# Side-chain changes in a minibinder against a YchJ-like protein

The target is the YchJ-like middle NTF2-like domain-containing protein.

Target sequence: MVACPCGSVREYEACCGRYISGEPAPDPVTLMRARYTAFTRGDLDFIERTCTDDGKSSLDRFEMERSLPKTTFLGFELREATEEPERDTGSVTFAFRYRFQDKEFTQVEIANFRRVDGIWLFNDSVVNPKPATIRVESIGRNEPCPCGSGKKYKKCCGANA

Starting binder sequence: QPLFYFLFAVRNSKAILALSQKMRAVIEEFAEEQGPEILEIGEDYLLGSELRADSAEELYEMPEEEITEELLEEYAEEFREDFREELASR

This is the structural model for those sequences.
């Protein structure tokens, strides 16, 4: 008996294994759990085939092939999910933890999904937004530093003006 | 931070991918000059590179019309110097 990596407490074969084997996911939450489980298993074919065409064009498969074997996934947490069935869209906010190069990380993402011909697919995601569209070349001297320190740019990364 | 694990951002994801490809090409150039063991060293270094993560974040936040091939080359040259220093430290 092998618990599913997605944290549902069901056995893999009765949980994400169904969808990884080809059953279409009934909603974005189920698809996101299956995609997380696929990442833990290194199943990049599943990751790719469950993307919209737009999502596929952004995949760095070379990067994933190199990084996933060196990554230990430590858990998945669903935080929020919304669905607009009339518009064939959905959104899932989740957190996951992983270890890479002996450091542990927590990442929060908002994943956006589209239903295409009745099939839910991953379209894109964002990491929880940080303040502002700050660019190094256009950062005002009194604006928050893009490094995340909380200091003004002129007193942090921009101090050698 | 390995932003690329789960990031399929609509904004500028193709430019971020192109930058990663340029950085991998830099590693291949060093391997051609110094031997094939450099490939593994370089790919491992690239995966944990703060410079790469910072560059990707900057591109993600940037207006698309400001991203040029020259800018991507500048990021790649910055990585080249960074990797040269890393190799010299070994």
């Amino acid at each position: 008996m092998v618990a599913c990596p997605c944290g549902s407490v069901r056995e893999y074969e009765a949980c994400c294994g169904r969808y990884i084997s080809g059953e279409p996911a009934p909603d974005p939450v189920t698809l996101m759990r299956a995609r997380y489980t696929a990442f833990t298993r290194g199943d990049l074919d599943f990751i790719e085939r469950t993307c919209t065409d737009d999502g596929k064009s952004s995949l760095d498969r070379f990067e994933m092939e190199r990084s996933l074997p060196k990554t230990t996934f430590l858990g998945f947490e669903l935080r929020e999910a919304t669905e607009e069935p009339e518009r064939d869209t959905g959104s899932v906010t989740f957190a996951f933890r992983y270890r890479f190069q002996d450091k542990e990380f927590t990442q929060v993402e908002i994943a956006n999904f589209r239903r295409v011909d009745g099939i839910w697919l991953f379209n894109d995601s964002v990491v929880n937004p940080k303040p502002a569209t700050i660019r190094v070349e256009s950062i005002g001297r009194n604006e928050p530093c893009p490094c995340g320190s909380g200091k003004k740019y002129k007193k942090c990364c921009g101090a050698n003006a | 931070q390995p932003l690329f694990y789960f990031l399929f951002a609509v904004r500028n994801s193709k430019a971020i991918l192109a930058l990663s490809q340029k950085m991998r090409a830099v590693i291949e150039e060093f391997a051609e000059e110094q031997g094939p063991e450099i490939l593994e060293i370089g790919e491992d270094y690239l995966l944990g590179s703060e410079l790469r993560a910072d560059s990707a974040e900057e591109l993600y936040e940037m207006p698309e019309e400001e991203i040029t091939e020259e800018l991507l080359e500048e990021y790649a040259e910055e990585f080249r110097e960074d990797f040269r220093e890393e190799l010299a430290s070994r």

All structures and binding outcomes described here are computed predictions, not measurements.

## Trial 1: F6Y

The starting design is the first reference. F6Y adds a hydroxyl to Phe6, which lies in the binder's N-terminal loop and has no lasting target contact. The change is predicted to be neutral and is not kept. The binder shifts, and Tyr6 rests against and hydrogen-bonds to target Glu63, a bond that may merely replace bonds to water.

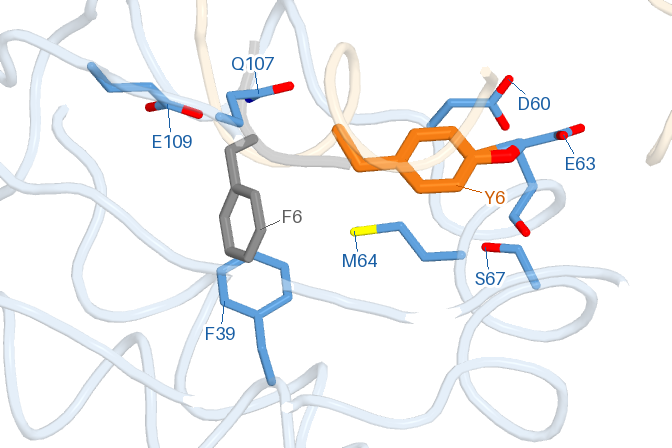
F6Y, with the old side chain gray, the new one orange, and target residues including Glu63 and Met64 blue. Each close-up shows one of several predicted models, with close polar atoms joined by dashes; the text follows the consensus of the predictions, so the two can differ.

## Trial 2: E61D

E61D shortens Glu61 in binder helix 3, which grazes target Arg135. Predicted affinity holds level, and the reference stands. Asp61 makes no persistent contact, and binder Leu47 loses touch with target Phe100, apparently at little cost.

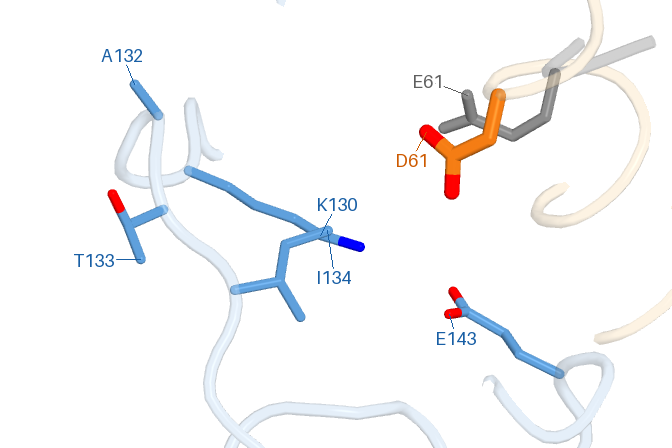
E61D, with target Lys130, Thr133 and Ile134.

## Trial 3: L47K

Leu47, in binder helix 2, nestles against target Arg66, Ser67, Lys70 and Phe100, and L47K makes it positively charged. Predicted affinity falls sharply, so leucine stays. The variant cannot be placed reliably on the target. Leucine probably fits against the hydrocarbon stems of Arg66 and Lys70, whose charged tips would repel lysine.

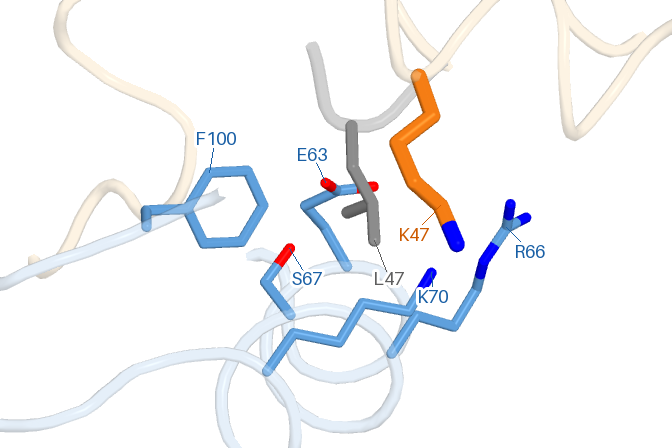
L47K, with target Arg66, Ser67, Lys70 and Phe100.

## Trial 4: L47Y

L47Y puts an aromatic ring where the same leucine meets target Arg66, Ser67, Lys70 and Phe100. By the model, this variant is less likely to bind, and it is dropped. No dependable binding mode emerges. Tyrosine may retain some nonpolar contact but fit poorly where a compact, branched side chain sat.

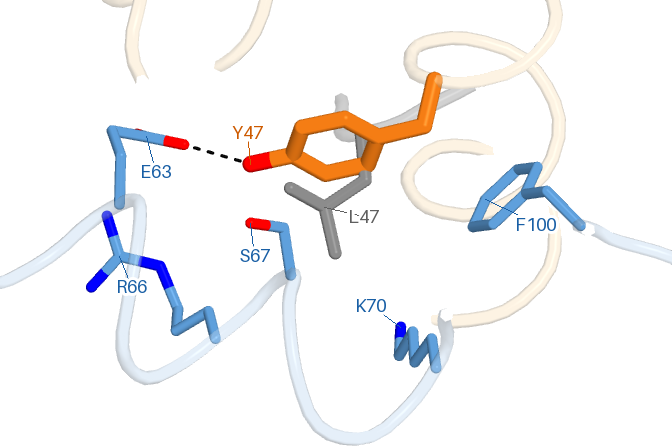
L47Y, with target Arg66, Ser67, Lys70 and Phe100.

## Trial 5: L47P

L47P presents proline to that same target patch. The change is predicted to be strongly deleterious and is discarded. The binder's placement is again uncertain. Proline lacks both leucine's reach and a backbone amide hydrogen, so it probably sacrifices packing and distorts helix 2.

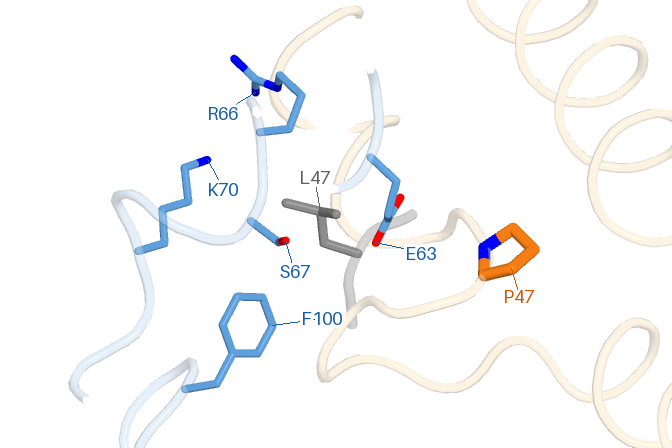
L47P laid onto the reference pose, with target Arg66, Ser67 and Lys70.

## Trial 6: E61F

E61F replaces the helix 3 glutamate that brushes target Arg135 with a hydrophobic ring. Predicted affinity falls, and Glu61 is retained. The complex is too uncertain for contacts to explain the loss. Since aspartate is tolerated, the position may prefer an acidic or at least polar residue.

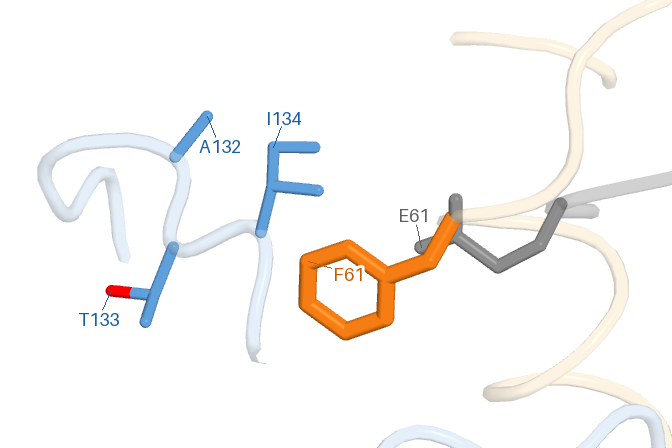
E61F, with target Ala132, Thr133 and Ile134.

## Trial 7: L3V

L3V trims Leu3, a residue of the binder's N-terminal loop with no regular partner on the target. The variant is about as likely to bind, by the model, and is not adopted. Val3 leans on target Phe100, perhaps burying too little surface to matter.

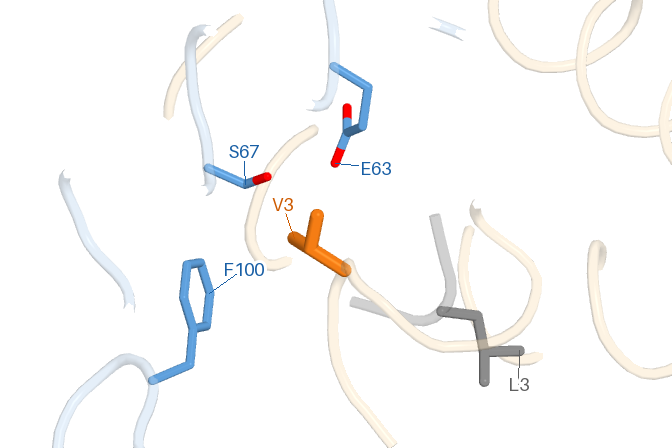
L3V, with the old binder laid onto the new pose and target Glu63, Ser67 and Phe100.

## Trial 8: F6V

F6V swaps the binder's unengaged Phe6 ring for a small branched side chain. The predicted effect is neutral, leaving the reference in place. Val6 touches target Glu63 and Met64. With phenylalanine, tyrosine and valine faring alike, this loop position seems permissive.

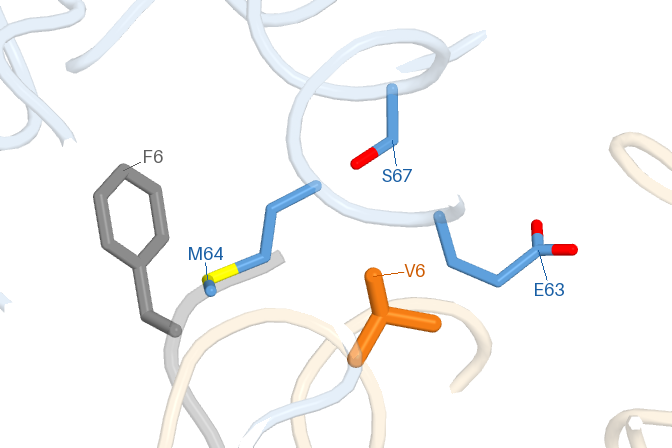
F6V, with the old binder laid onto the new pose and target Glu63, Met64 and Ser67.

## Trial 9: E58Q

E58Q removes the charge from Glu58 in binder helix 3, which has no stable target contact. Predicted affinity is essentially unchanged, and glutamate stays. Gln58 is equally unengaged, suggesting that this charge plays little part in recognition.

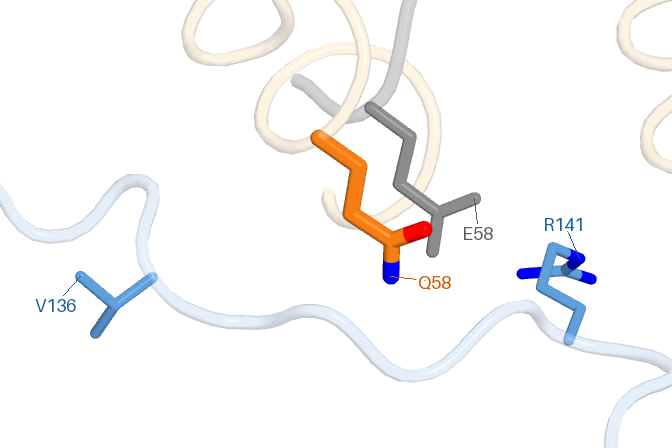
E58Q, with target Val136 and Arg141.

## Trial 10: E66Q

E66Q makes the same acid-to-amide change at Glu66, a binder loop residue also lacking a target partner. It is predicted to be neutral and is set aside. Gln66 finds no partner either, so both side chains probably face solvent.

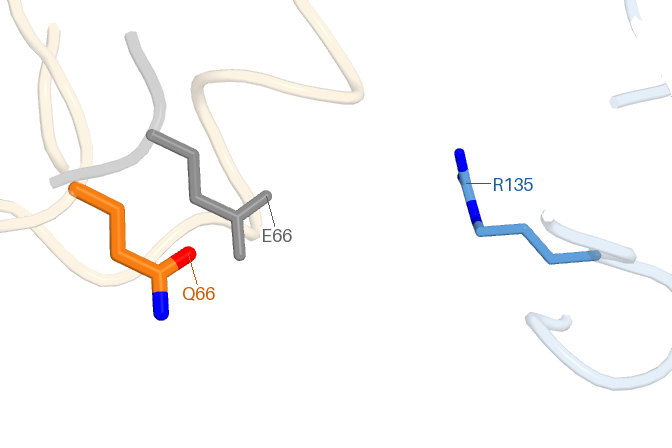
E66Q, with target Arg135.

## Trial 11: G48Q

Gly48, in binder helix 2, skims target Phe100 and Gln101, and G48Q gives it a polar side chain. By the model, binding is about equally likely, so the reference holds. Gln48 only brushes Gln101, and its extra atoms appear to go unused.

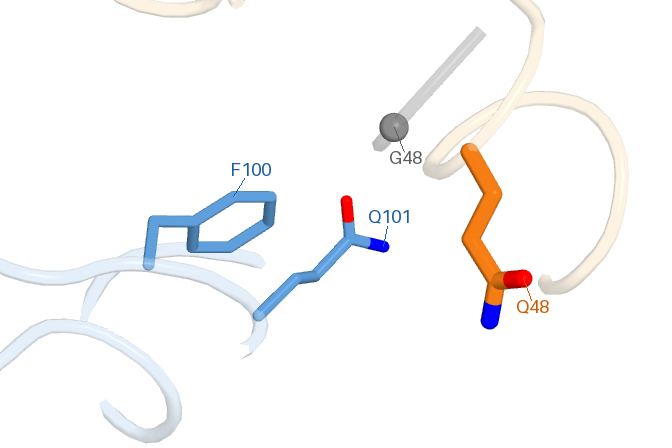
G48Q, with target Phe100 and Gln101.

## Trial 12: S13G

S13G removes the side chain of Ser13 in binder helix 1, which hydrogen-bonds to target Ser58. Predicted affinity rises, and this variant becomes the reference. Gly13 scarcely meets Ser58, but binder Ala9 now settles against target Gly55, and binder Lys14 against target Ser57. Glycine's small size or backbone freedom may let its neighbours approach more closely, outweighing the lost bond.

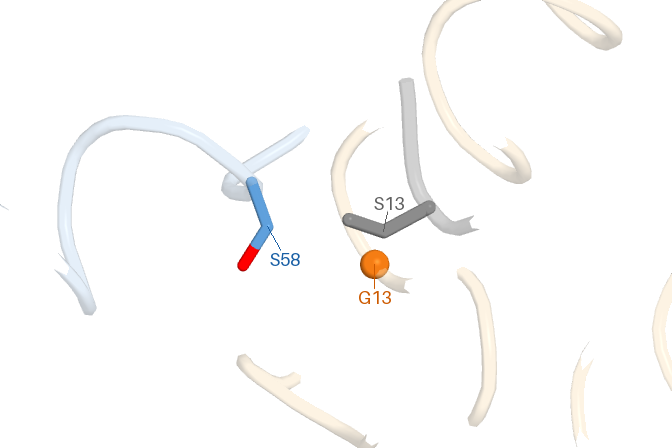
S13G, with target Ser58.

## Trial 13: Q1L

In the S13G reference, the binder's terminal Gln1 lies against target Phe105. Q1L makes it hydrophobic. The change is predicted to be neutral and is not carried forward. Leu1 has no lasting contact, and binder Phe4 parts from target Phe73, Phe96 and Tyr98, suggesting that the loop's tip can rearrange cheaply.

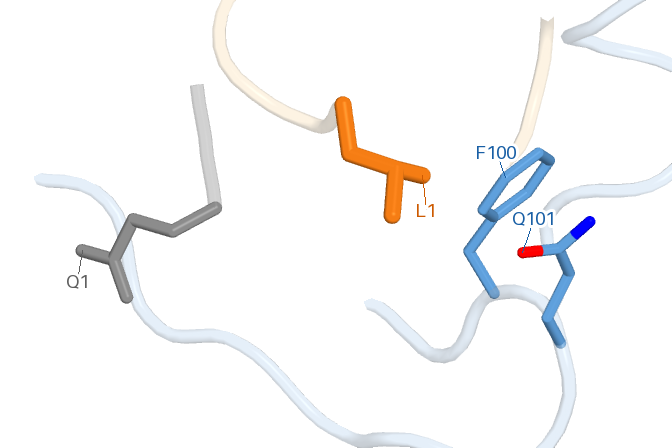
Q1L, with the old binder laid onto the new pose and target Phe100 and Gln101.

## Trial 14: F4H

F4H puts a smaller, polar ring at binder Phe4, a loop residue lodged among target Phe73, Phe96, Tyr98 and Gln107. Predicted affinity stays level, and Phe4 remains. His4 gives up the aromatic contacts but still touches Gln107 and adds a hydrogen bond to it. Either that bond compensates or the aromatic packing contributes little.

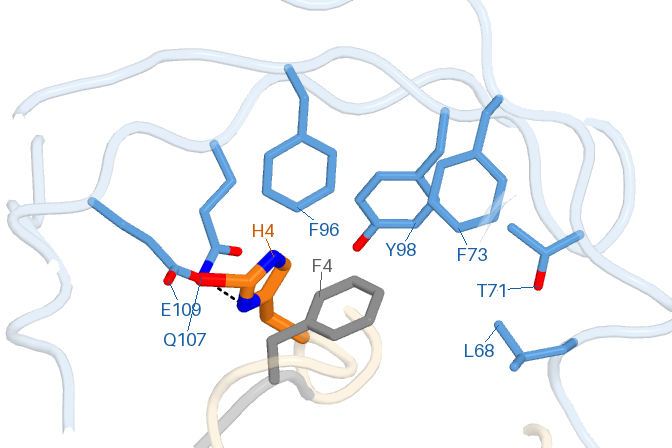
F4H, with target Phe73, Phe96, Tyr98 and Gln107.

## Trial 15: E50K

E50K reverses the charge of Glu50 in binder helix 3, which does not consistently reach the target. The prediction is neutral, and the reference is unchanged. Lys50 also stays free, which probably explains why either charge serves.

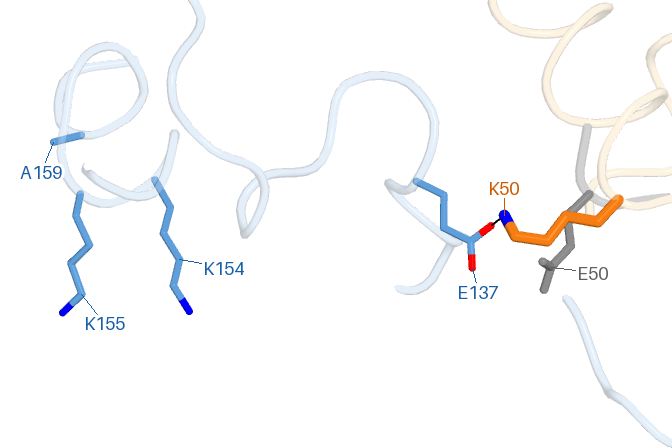
E50K, with target Glu137, Lys154 and Lys155.

## Trial 16: E43Y

Glu43, in binder helix 2, lies along target Arg66 and forms a salt bridge with it. E43Y exchanges the acid for an aromatic ring. Predicted affinity rises sharply, making S13G/E43Y the reference.

Tyr43 presses against both Phe62 and Arg66 of the target, while binder Phe4 leaves target Phe73, Phe96 and Tyr98. The tyrosine plausibly buries more surface and may form a cation–π interaction with the arginine. Giving up the salt bridge probably costs little because binder Glu40 and Asp44 pair with Arg66 in this complex.

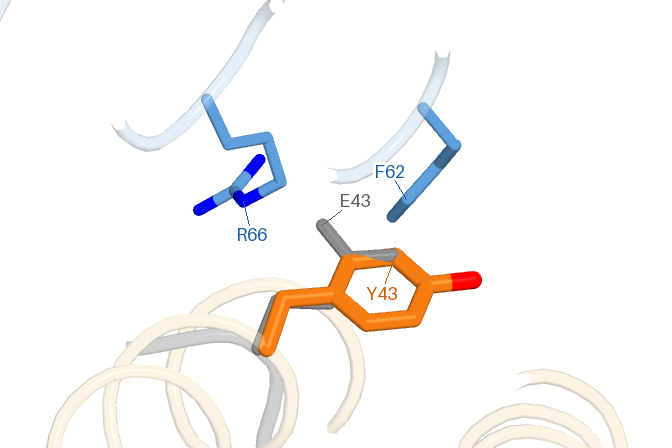
E43Y, with target Phe62 and Arg66.

## Trial 17: A9T

A9T enlarges Ala9, a binder loop residue that touches target Gly55 and shares a backbone hydrogen bond with target Ser125. The change is predicted to be neutral, so alanine stays. Thr9 preserves those interactions, adds hydrogen bonds to Ser125 and the Gly55 backbone, and reaches target Ser58, Phe122 and Asp124. The cost of stripping water from polar groups may cancel these gains.

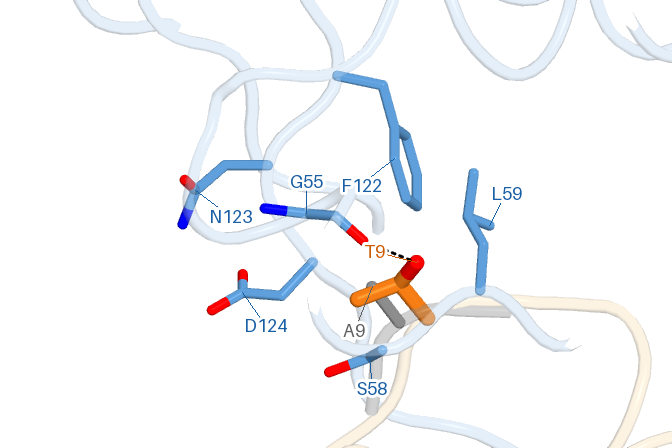
A9T, with target Gly55, Ser58, Phe122 and Asp124.

## What the target wants from a binder

The best design is S13G/E43Y, which by the model is far more likely to bind than the starting design.

Final binder sequence: QPLFYFLFAVRNGKAILALSQKMRAVIEEFAEEQGPEILEIGYDYLLGSELRADSAEELYEMPEEEITEELLEEYAEEFREDFREELASR

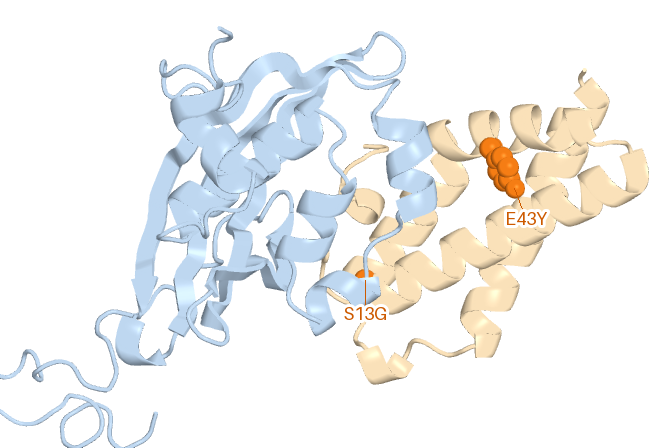
The final complex, with the target pale blue, the binder pale orange and the changes S13G/E43Y as orange spheres.

The predictions favor a binder that covers the target helix from Phe62 to Lys70 with well-fitted side chains bordered by complementary charges. On the binder, this means tyrosine at position 43 against target Phe62 and Arg66, and leucine at position 47 against target Arg66, Ser67 and Lys70. Binder Glu40 and Asp44 meet the basic residues of this patch, while binder Arg24 and Arg52 pair with target Asp60 and Glu63, respectively, though no trial tests these bridges.

Near target Gly55 to Ser58, glycine is favored over serine at binder position 13, apparently for closeness of approach. The binder's N-terminal loop extends the interface, with Ala9 bonded to the backbone of target Ser125 and the untested Phe8 against target Phe39, Phe96 and Glu109. Loop positions 1, 3, 4, 6 and 9 tolerate the changes tried, but added contacts there bring no predicted gain, nor does altering charge at binder positions 50, 58 and 66. The predictions argue against lysine, tyrosine or proline at binder position 47, and against phenylalanine in place of the acid at position 61.